# Nanobody mutations against desulfoferrodoxin

The target is desulfoferrodoxin: MKEPKFFRCKHCGNIVEKIYDSGVVPVCCDEEMEELVANTVDASKEKHVPSVSVDGNIVKVQVGEVAHPMEEKHYIMWIYLLTKKGCQRKNLEPGEEPKAVFTLEDDELIAVYEYCNLHGLWKKELK

The starting nanobody, numbered sequentially along its chain, is: QWQLVESGGGLVQAGGSLRLSCTASGFKVSYYETGWYRQTAGNEREWVAFIKPNGRTSYADSVKGRFTISRDNAKNTVYLQMNSLKPEDTAVYYCAATIFKHGRNEDYWGQGTPVTVSS

Predicted structure:
Amino acid sequence: MKEPKFFRCKHCGNIVEKIYDSGVVPVCCDEEMEELVANTVDASKEKHVPSVSVDGNIVKVQVGEVAHPMEEKHYIMWIYLLTKKGCQRKNLEPGEEPKAVFTLEDDELIAVYEYCNLHGLWKKELK
Amino acid sequence: QWQLVESGGGLVQAGGSLRLSCTASGFKVSYYETGWYRQTAGNEREWVAFIKPNGRTSYADSVKGRFTISRDNAKNTVYLQMNSLKPEDTAVYYCAATIFKHGRNEDYWGQGTPVTVSS
Repeated sequence: MKEPKFFRCKHCGNIVEKIYDSGVVPVCCDEEMEELVANTVDASKEKHVPSVSVDGNIVKVQVGEVAHPMEEKHYIMWIYLLTKKGCQRKNLEPGEEPKAVFTLEDDELIAVYEYCNLHGLWKKELK
Repeated sequence: QWQLVESGGGLVQAGGSLRLSCTASGFKVSYYETGWYRQTAGNEREWVAFIKPNGRTSYADSVKGRFTISRDNAKNTVYLQMNSLKPEDTAVYYCAATIFKHGRNEDYWGQGTPVTVSS
């Protein structure tokens, strides 16, 4: 399965994912959007790399091994599973715990992503 | 180029009000999350309020119910209405616009406007 491609507008903060990738870079606010590349921002890995537990078809995720802040100016915006057959995303809001639980149906987990509003995209690969 | 200019600061008695203005040039304030921060001597800047491009506002707990952030797109200006001021609100107030660069948020800052609240 192909790695998801996420982009963020440098100006307004719109985040998009290409469902089908034509190869053309998306434009927002009159400028090409910036592709989000996982695990490239210089920040705490222990708070940003997802911590993942799989028990049967249940996937439990916490961001990260040390729980990340969930404050209005600094929080985990979403957790995203890449699976063999597709993807799942659960959104988070300030004040929630930085956690999500997912169920897989006849599917296999490949990787887990999360997005921190200040520190960007992070992932944990499982294969 | 880009400029943020704060105004409206000054000396006010406790219980009073002030309205701060932040006028932008070189960019449209409506395209960016913009906000107010404040700083007292020897401390880090403390977030006060923001307004997002879509109009959503948020406030630090210490100012909720007393401060209101708003935006006038035609004047390219963001305001902070500060009511029921306390001596604890004494600080230099900074306007900031948030930009995204190299995978992370960065802030572009104004020069600040001092506010003194006397008891």

Every structure and binding outcome here is computed, and none is measured.

## Round 1: Gly103Ile

The Gly103Ile variant is predicted to bind about as well as the starting design, which remains the template, meaning the best design so far. In CDR3, Gly103 makes a backbone hydrogen bond to target Glu34, whereas isoleucine only grazes target Val41. Neighboring binder residues give up contacts with target Glu34 and Leu36 for others with Arg8, Cys12 and Gly13, so gains and losses may cancel.

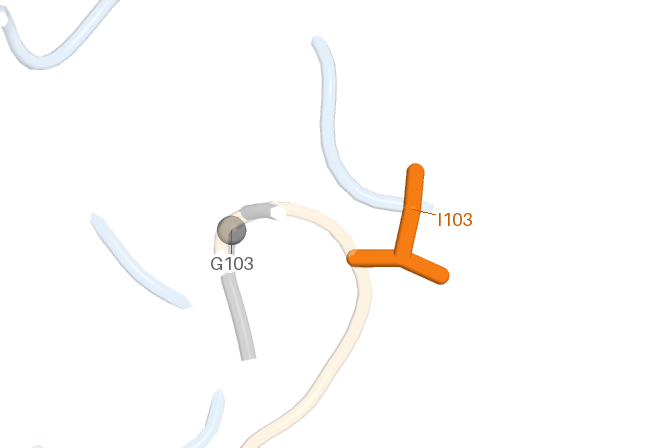
Gly103Ile with the old binder laid onto the new pose; close-ups show the old side chain gray, the new one orange and any target residues blue. Each close-up shows one of several predicted models, with close polar atoms joined by dashes; the text counts only contacts that most of the models share.

## Round 2: Tyr32Arg

For Tyr32Arg, the computed binding verdict is strongly unfavorable. This CDR1 tyrosine rests against target His11 and hydrogen-bonds to it. The arginine variant cannot be placed reliably, but a flexible, charged chain is plausibly a poor substitute for the ring.

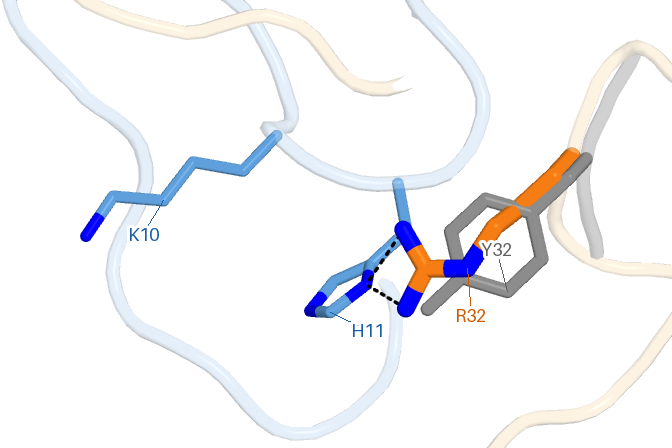
Tyr32Arg with target Lys10 and His11.

## Round 3: Glu33Asp

Consider Glu33Asp: predicted affinity is lower than the template's. Glu33 in CDR1 forms a salt bridge with target Lys73, while aspartate holds no lasting contact. Although binder Tyr31 gains packing against target His11, the shorter acid apparently lacks the reach to keep the bridge.

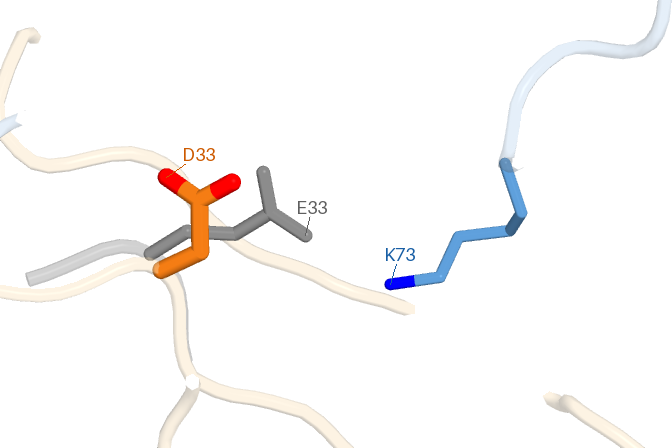
Glu33Asp with target Lys73.

## Round 4: Phe50Arg

With Phe50Arg, modelled binding is greatly weakened. Phe50 in CDR2 lies against target Glu72 and Lys73, and the mutant yields no trustworthy arrangement. Arginine might seem a partner for that glutamate, but it would remove the ring and bring positive charge near the lysine.

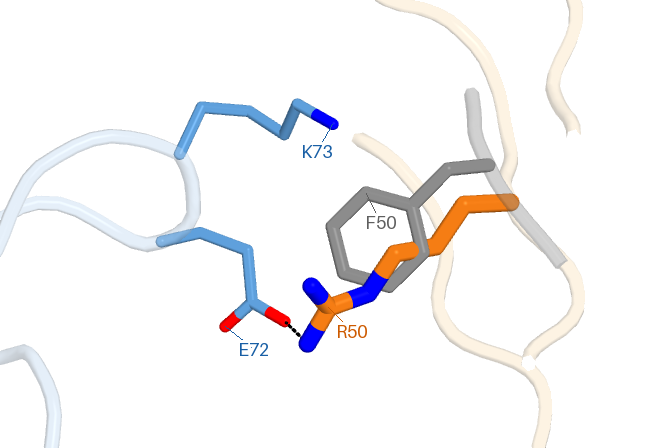
Phe50Arg with target Glu72 and Lys73.

## Round 5: Tyr32Ile

Tyr32Ile produces far looser predicted binding than the template. Isoleucine has neither the flat ring nor the hydroxyl that tyrosine offers target His11, and its own contacts are uncertain. Hydrophobic bulk alone seems insufficient here.

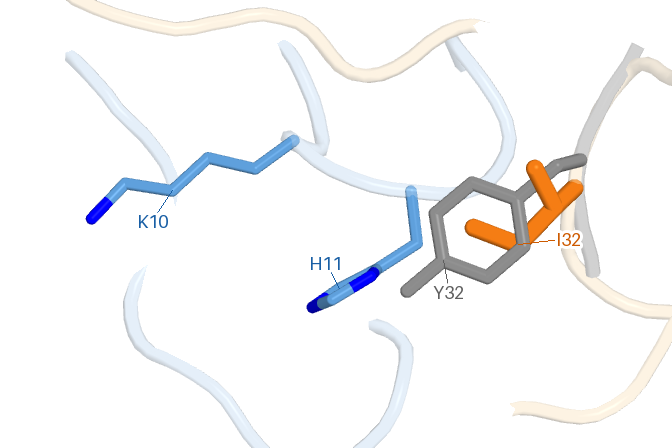
Tyr32Ile with target Lys10 and His11.

## Round 6: Tyr32His

The Tyr32His complex is expected to hold about as tightly as the template. Histidine preserves the packing and hydrogen bond with target His11 and adds a bond to its backbone. Binder Tyr31 and Gly103 also gain hydrogen bonds, to target Asp30 and Gly120 respectively, without net benefit. A polar aromatic ring appears to be what position 32 needs, and tyrosine stays.

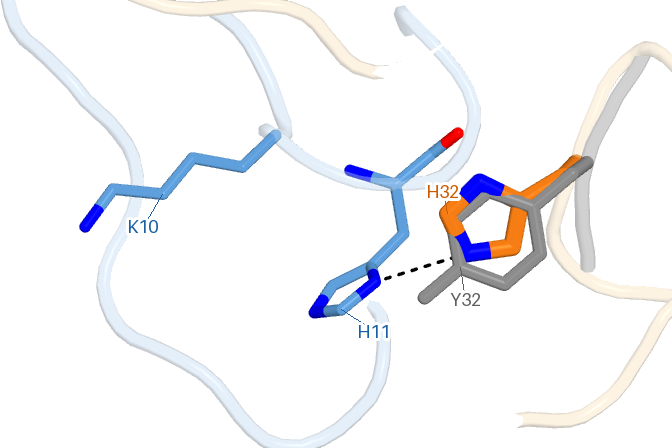
Tyr32His with target Lys10 and His11.

## Round 7: Phe50Tyr

In the models, Phe50Tyr looks like neither a better nor a worse binder than the template. The ring still covers target Glu72 and Lys73, and the new hydroxyl hydrogen-bonds to that glutamate. Together with the arginine result, this suggests that ring packing matters more than an extra polar contact. Phenylalanine is retained.

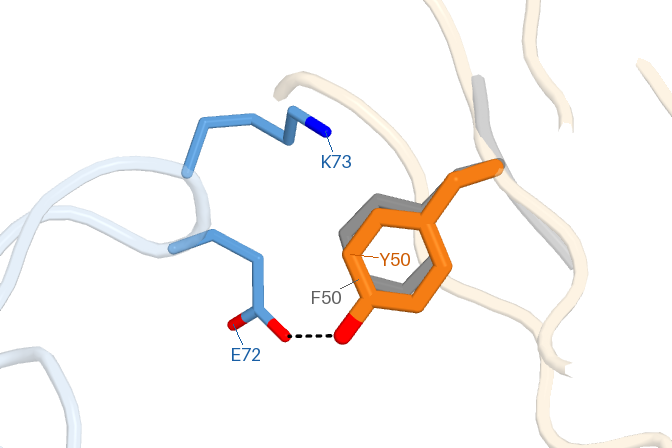
Phe50Tyr with target Glu72 and Lys73.

## Round 8: Thr98Arg

The predicted verdict on Thr98Arg is unfavorable. Thr98 in CDR3 only brushes target His11 and Lys73, and the arginine variant has no dependable binding geometry. A long, positive side chain may be hard to accommodate beside that lysine.

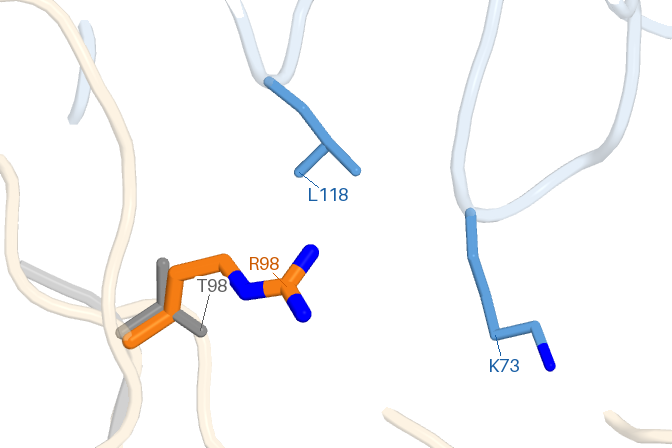
Thr98Arg with target Lys73 and Leu118.

## Round 9: Tyr32Gly

Take Tyr32Gly: computed affinity falls far below the template's. Glycine removes the side chain that engages target His11, and the complex cannot be modelled with confidence. This again fits a need for a polar ring, though added backbone flexibility could also contribute.

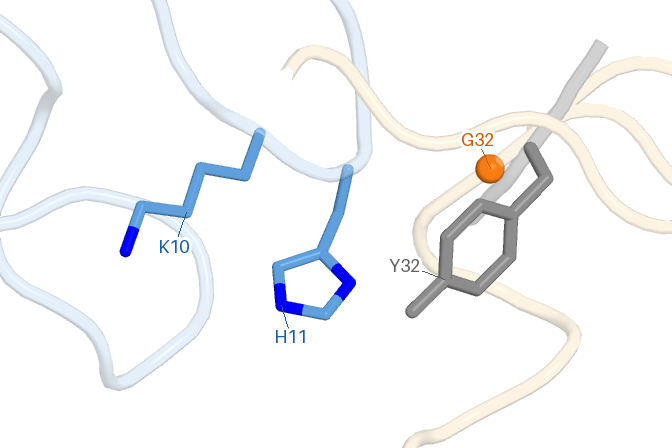
Tyr32Gly with target Lys10 and His11.

## Round 10: Lys28Pro

With Lys28Pro, predicted binding improves, and this variant becomes the template. Neither residue at this CDR1 position touches the target consistently, so contacts do not explain the gain. Proline restricts the backbone and may help hold the loop in a suitable shape.

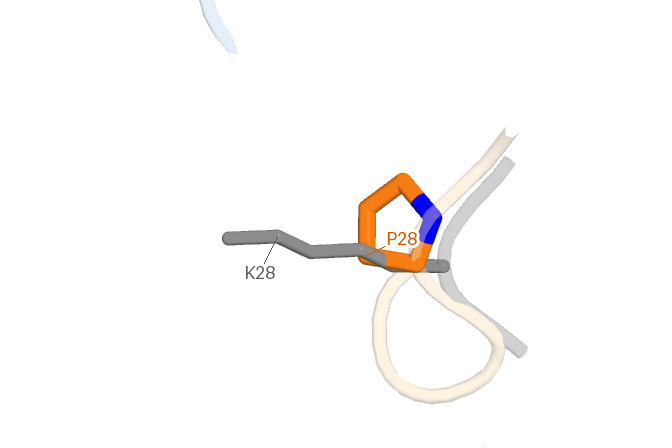
Lys28Pro, with no target residue near enough to draw.

## Round 11: Ser58Ala

Ser58Ala produces roughly equivalent modelled binding, leaving the template unchanged. In the current template, this CDR2 serine both touches and hydrogen-bonds to target Glu72. Alanine keeps only the packing, and binder Arg104 also loses a hydrogen bond to target His119. Neither bond seems to contribute much.

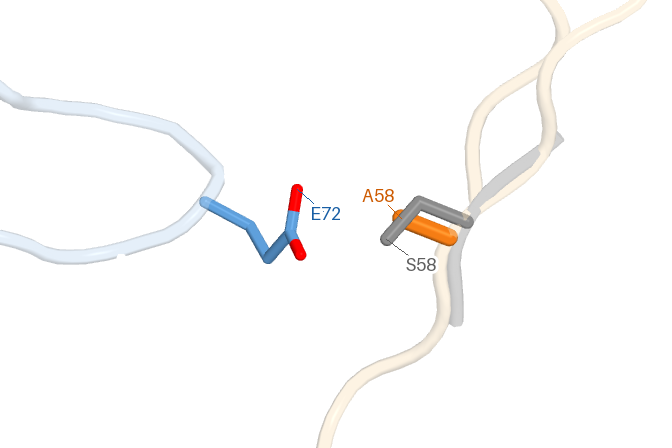
Ser58Ala with target Glu72.

## Round 12: Asn105Met

The Asn105Met complex is predicted to be tighter, so this mutation joins Lys28Pro in the template. Asn105 in CDR3 hydrogen-bonds to target Arg8 and the Asn117 backbone while leaning on Leu118. Methionine gives up those bonds, packs against target Asn117 and Leu118, and makes a backbone-to-backbone hydrogen bond with the latter.

Elsewhere, binder Phe100 shifts from target Glu34 and Leu36 to Gly13, and binder Arg104 loses its bond to target His119. A flexible, nonpolar chain may suit the surface by the leucine better than an amide, which is costly to strip of water.

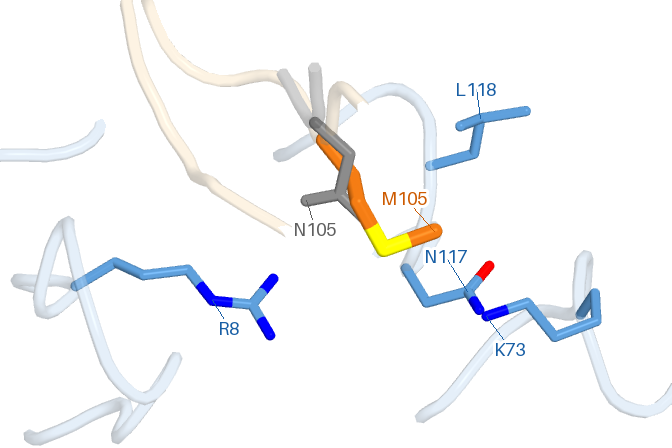
Asn105Met with target Arg8, Lys73, Asn117 and Leu118.

## Round 13: Ile99Glu

The Ile99Glu variant is predicted to be a worse binder than the template. Both side chains at this CDR3 position merely skim target Lys10, and no salt bridge appears. The contacts leave the loss unexplained, but they show that nearby opposite charges need not pair.

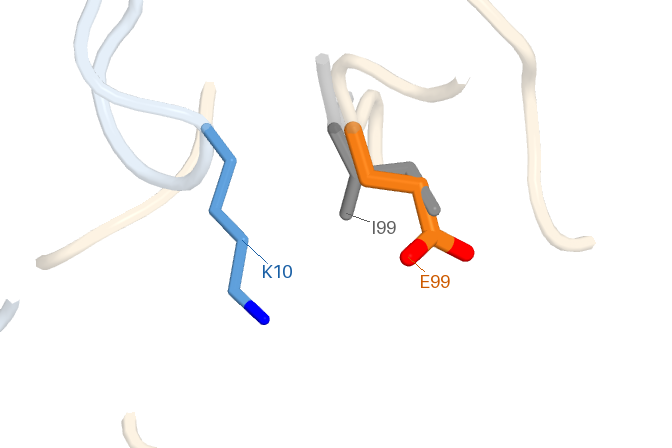
Ile99Glu with target Lys10.

## Round 14: Gly103Val

For Gly103Val, the computed verdict is unfavorable. Valine keeps the backbone hydrogen bond to target Glu34 and adds packing against Val41, while binder His102 gains a backbone bond to target Arg8. These additions do not account for a loss. A branched residue may strain the loop when the Glu34 bond is kept; isoleucine, neutral on an earlier template, released it.

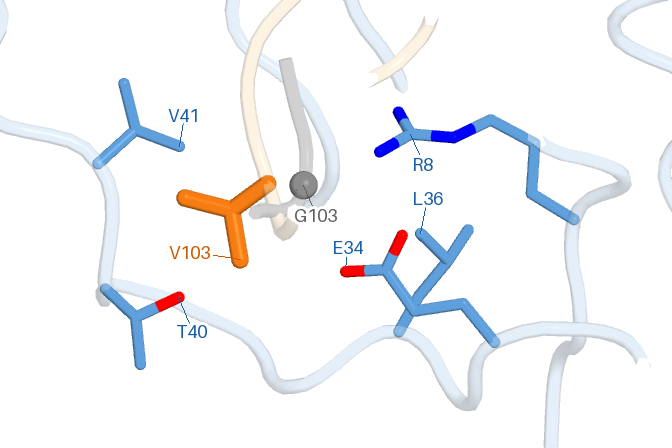
Gly103Val with target Arg8, Glu34, Leu36, Thr40 and Val41.

## Round 15: Tyr31Arg

Consider Tyr31Arg: predicted affinity rises, and the mutation enters the template. Tyr31 in CDR1 lies against target His11 and Cys29, hydrogen-bonds to Asp30 and pairs backbones with Cys12. Arginine drops the His11 contact, preserves those with both cysteines and forms a salt bridge with Asp30. Matching this acidic loop residue with a positive charge probably outweighs the lost packing.

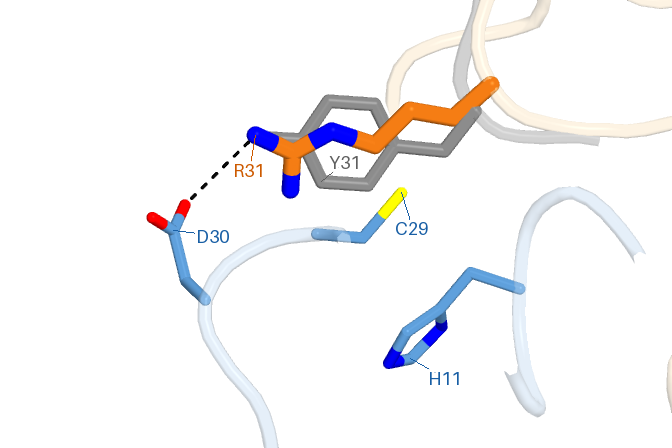
Tyr31Arg with target His11, Cys29 and Asp30.

## Round 16: Ser58Ala

On the updated template, Ser58Ala leaves expected binding about unchanged. Alanine again keeps the packing against target Glu72 without the hydrogen bond. Serine stays, although its hydroxyl looks dispensable in both backgrounds.

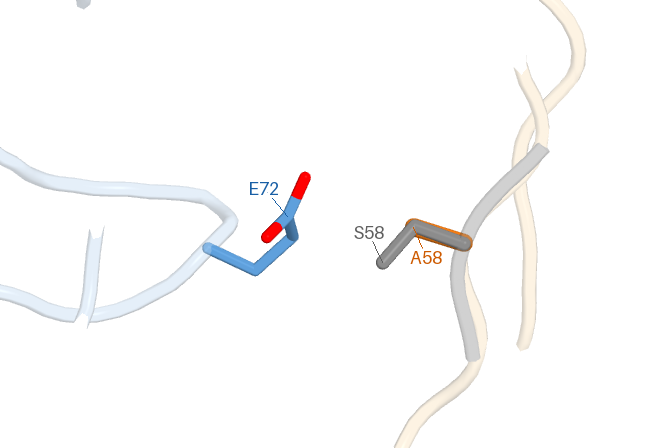
Ser58Ala with target Glu72.

## Round 17: Phe100His

Phe100His produces looser predicted binding than the template. Either CDR3 ring sits against target Arg8, Lys10 and Gly13, with a backbone-to-backbone hydrogen bond to Lys10. Binder Gly103 and Arg104 even gain bonds to the backbones of target Gly120 and Asp42, so contacts alone give no reason for the decline. The more polar histidine may be a poorer match for the hydrocarbon portions of the target's arginine and lysine.

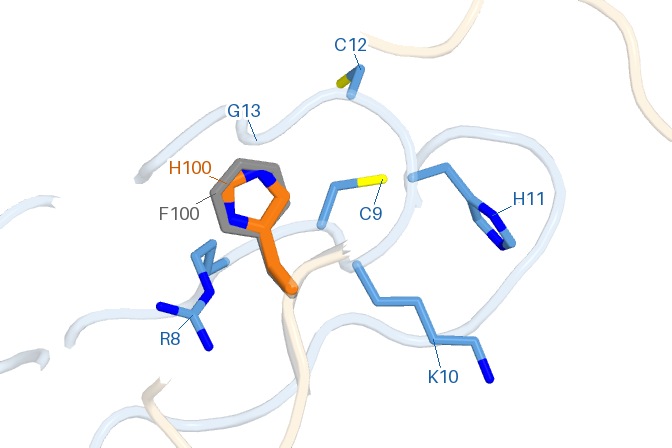
Phe100His with target Arg8 through Gly13.

## Round 18: Thr98Ser

The Thr98Ser complex is modelled as less tight than the template. Serine keeps a glancing contact with target His11 but loses the one with Lys73. Binder Met105 loses its packing against target Asn117, binder Phe100 moves from target Gly13 back to Glu34 and Leu36, and binder Arg104 regains its bond to target His119. Since arginine also fares worse here, threonine's compact, branched shape may help position CDR3.

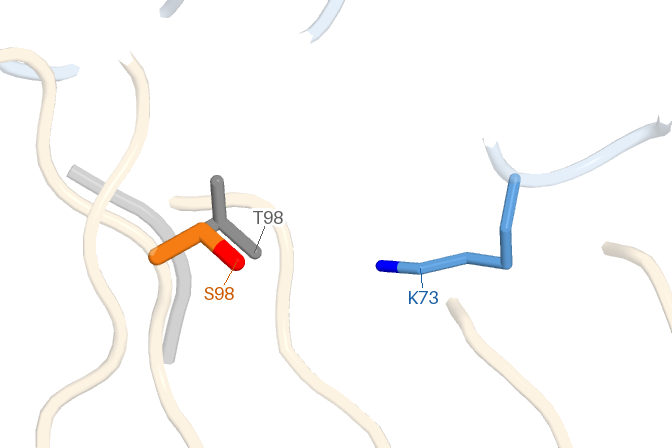
Thr98Ser with target Lys73.

## The final design: Lys28Pro + Tyr31Arg + Asn105Met

The best design overall is: QWQLVESGGGLVQAGGSLRLSCTASGFPVSRYETGWYRQTAGNEREWVAFIKPNGRTSYADSVKGRFTISRDNAKNTVYLQMNSLKPEDTAVYYCAATIFKHGRMEDYWGQGTPVTVSS

It is predicted to bind far better than the starting nanobody, with moderate confidence in the modelled interface.

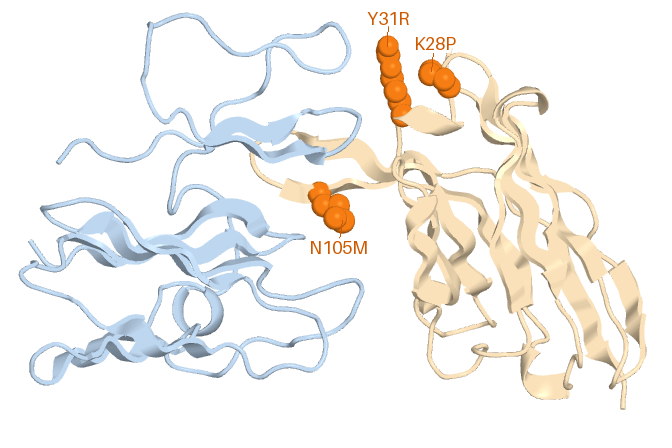
The whole final complex, with the target pale blue, the binder pale orange and side chains that differ from the start as orange spheres.

## What this target wants from a binder

In CDR1, the predictions favor arginine at 31 to pair with target Asp30, a polar ring at 32 against target His11, and glutamate at 33 to reach target Lys73. Proline at 28 is favored without any steady contact.

In CDR2, they favor phenylalanine or tyrosine at 50 over target Glu72 and Lys73. Binder Tyr37, Trp47 and Arg56 also engage this patch but are untested, while position 58 accepts serine or alanine.

In CDR3, they favor nonpolar packing: phenylalanine at 100 against target Arg8, Lys10 and Gly13, and methionine at 105 against target Asn117 and Leu118. Binder Thr98 and Ile99 are worth keeping despite their light contacts, and neither larger residue tried at 103 improves on glycine.

Above all, the predictions advise against losing the rings at binder positions 32 and 50. They also disfavor shortening the acid at 33, introducing arginine or serine at 98, glutamate at 99, histidine at 100 or valine at 103. Extra hydrogen bonds alone are a poor guide to better predicted binding.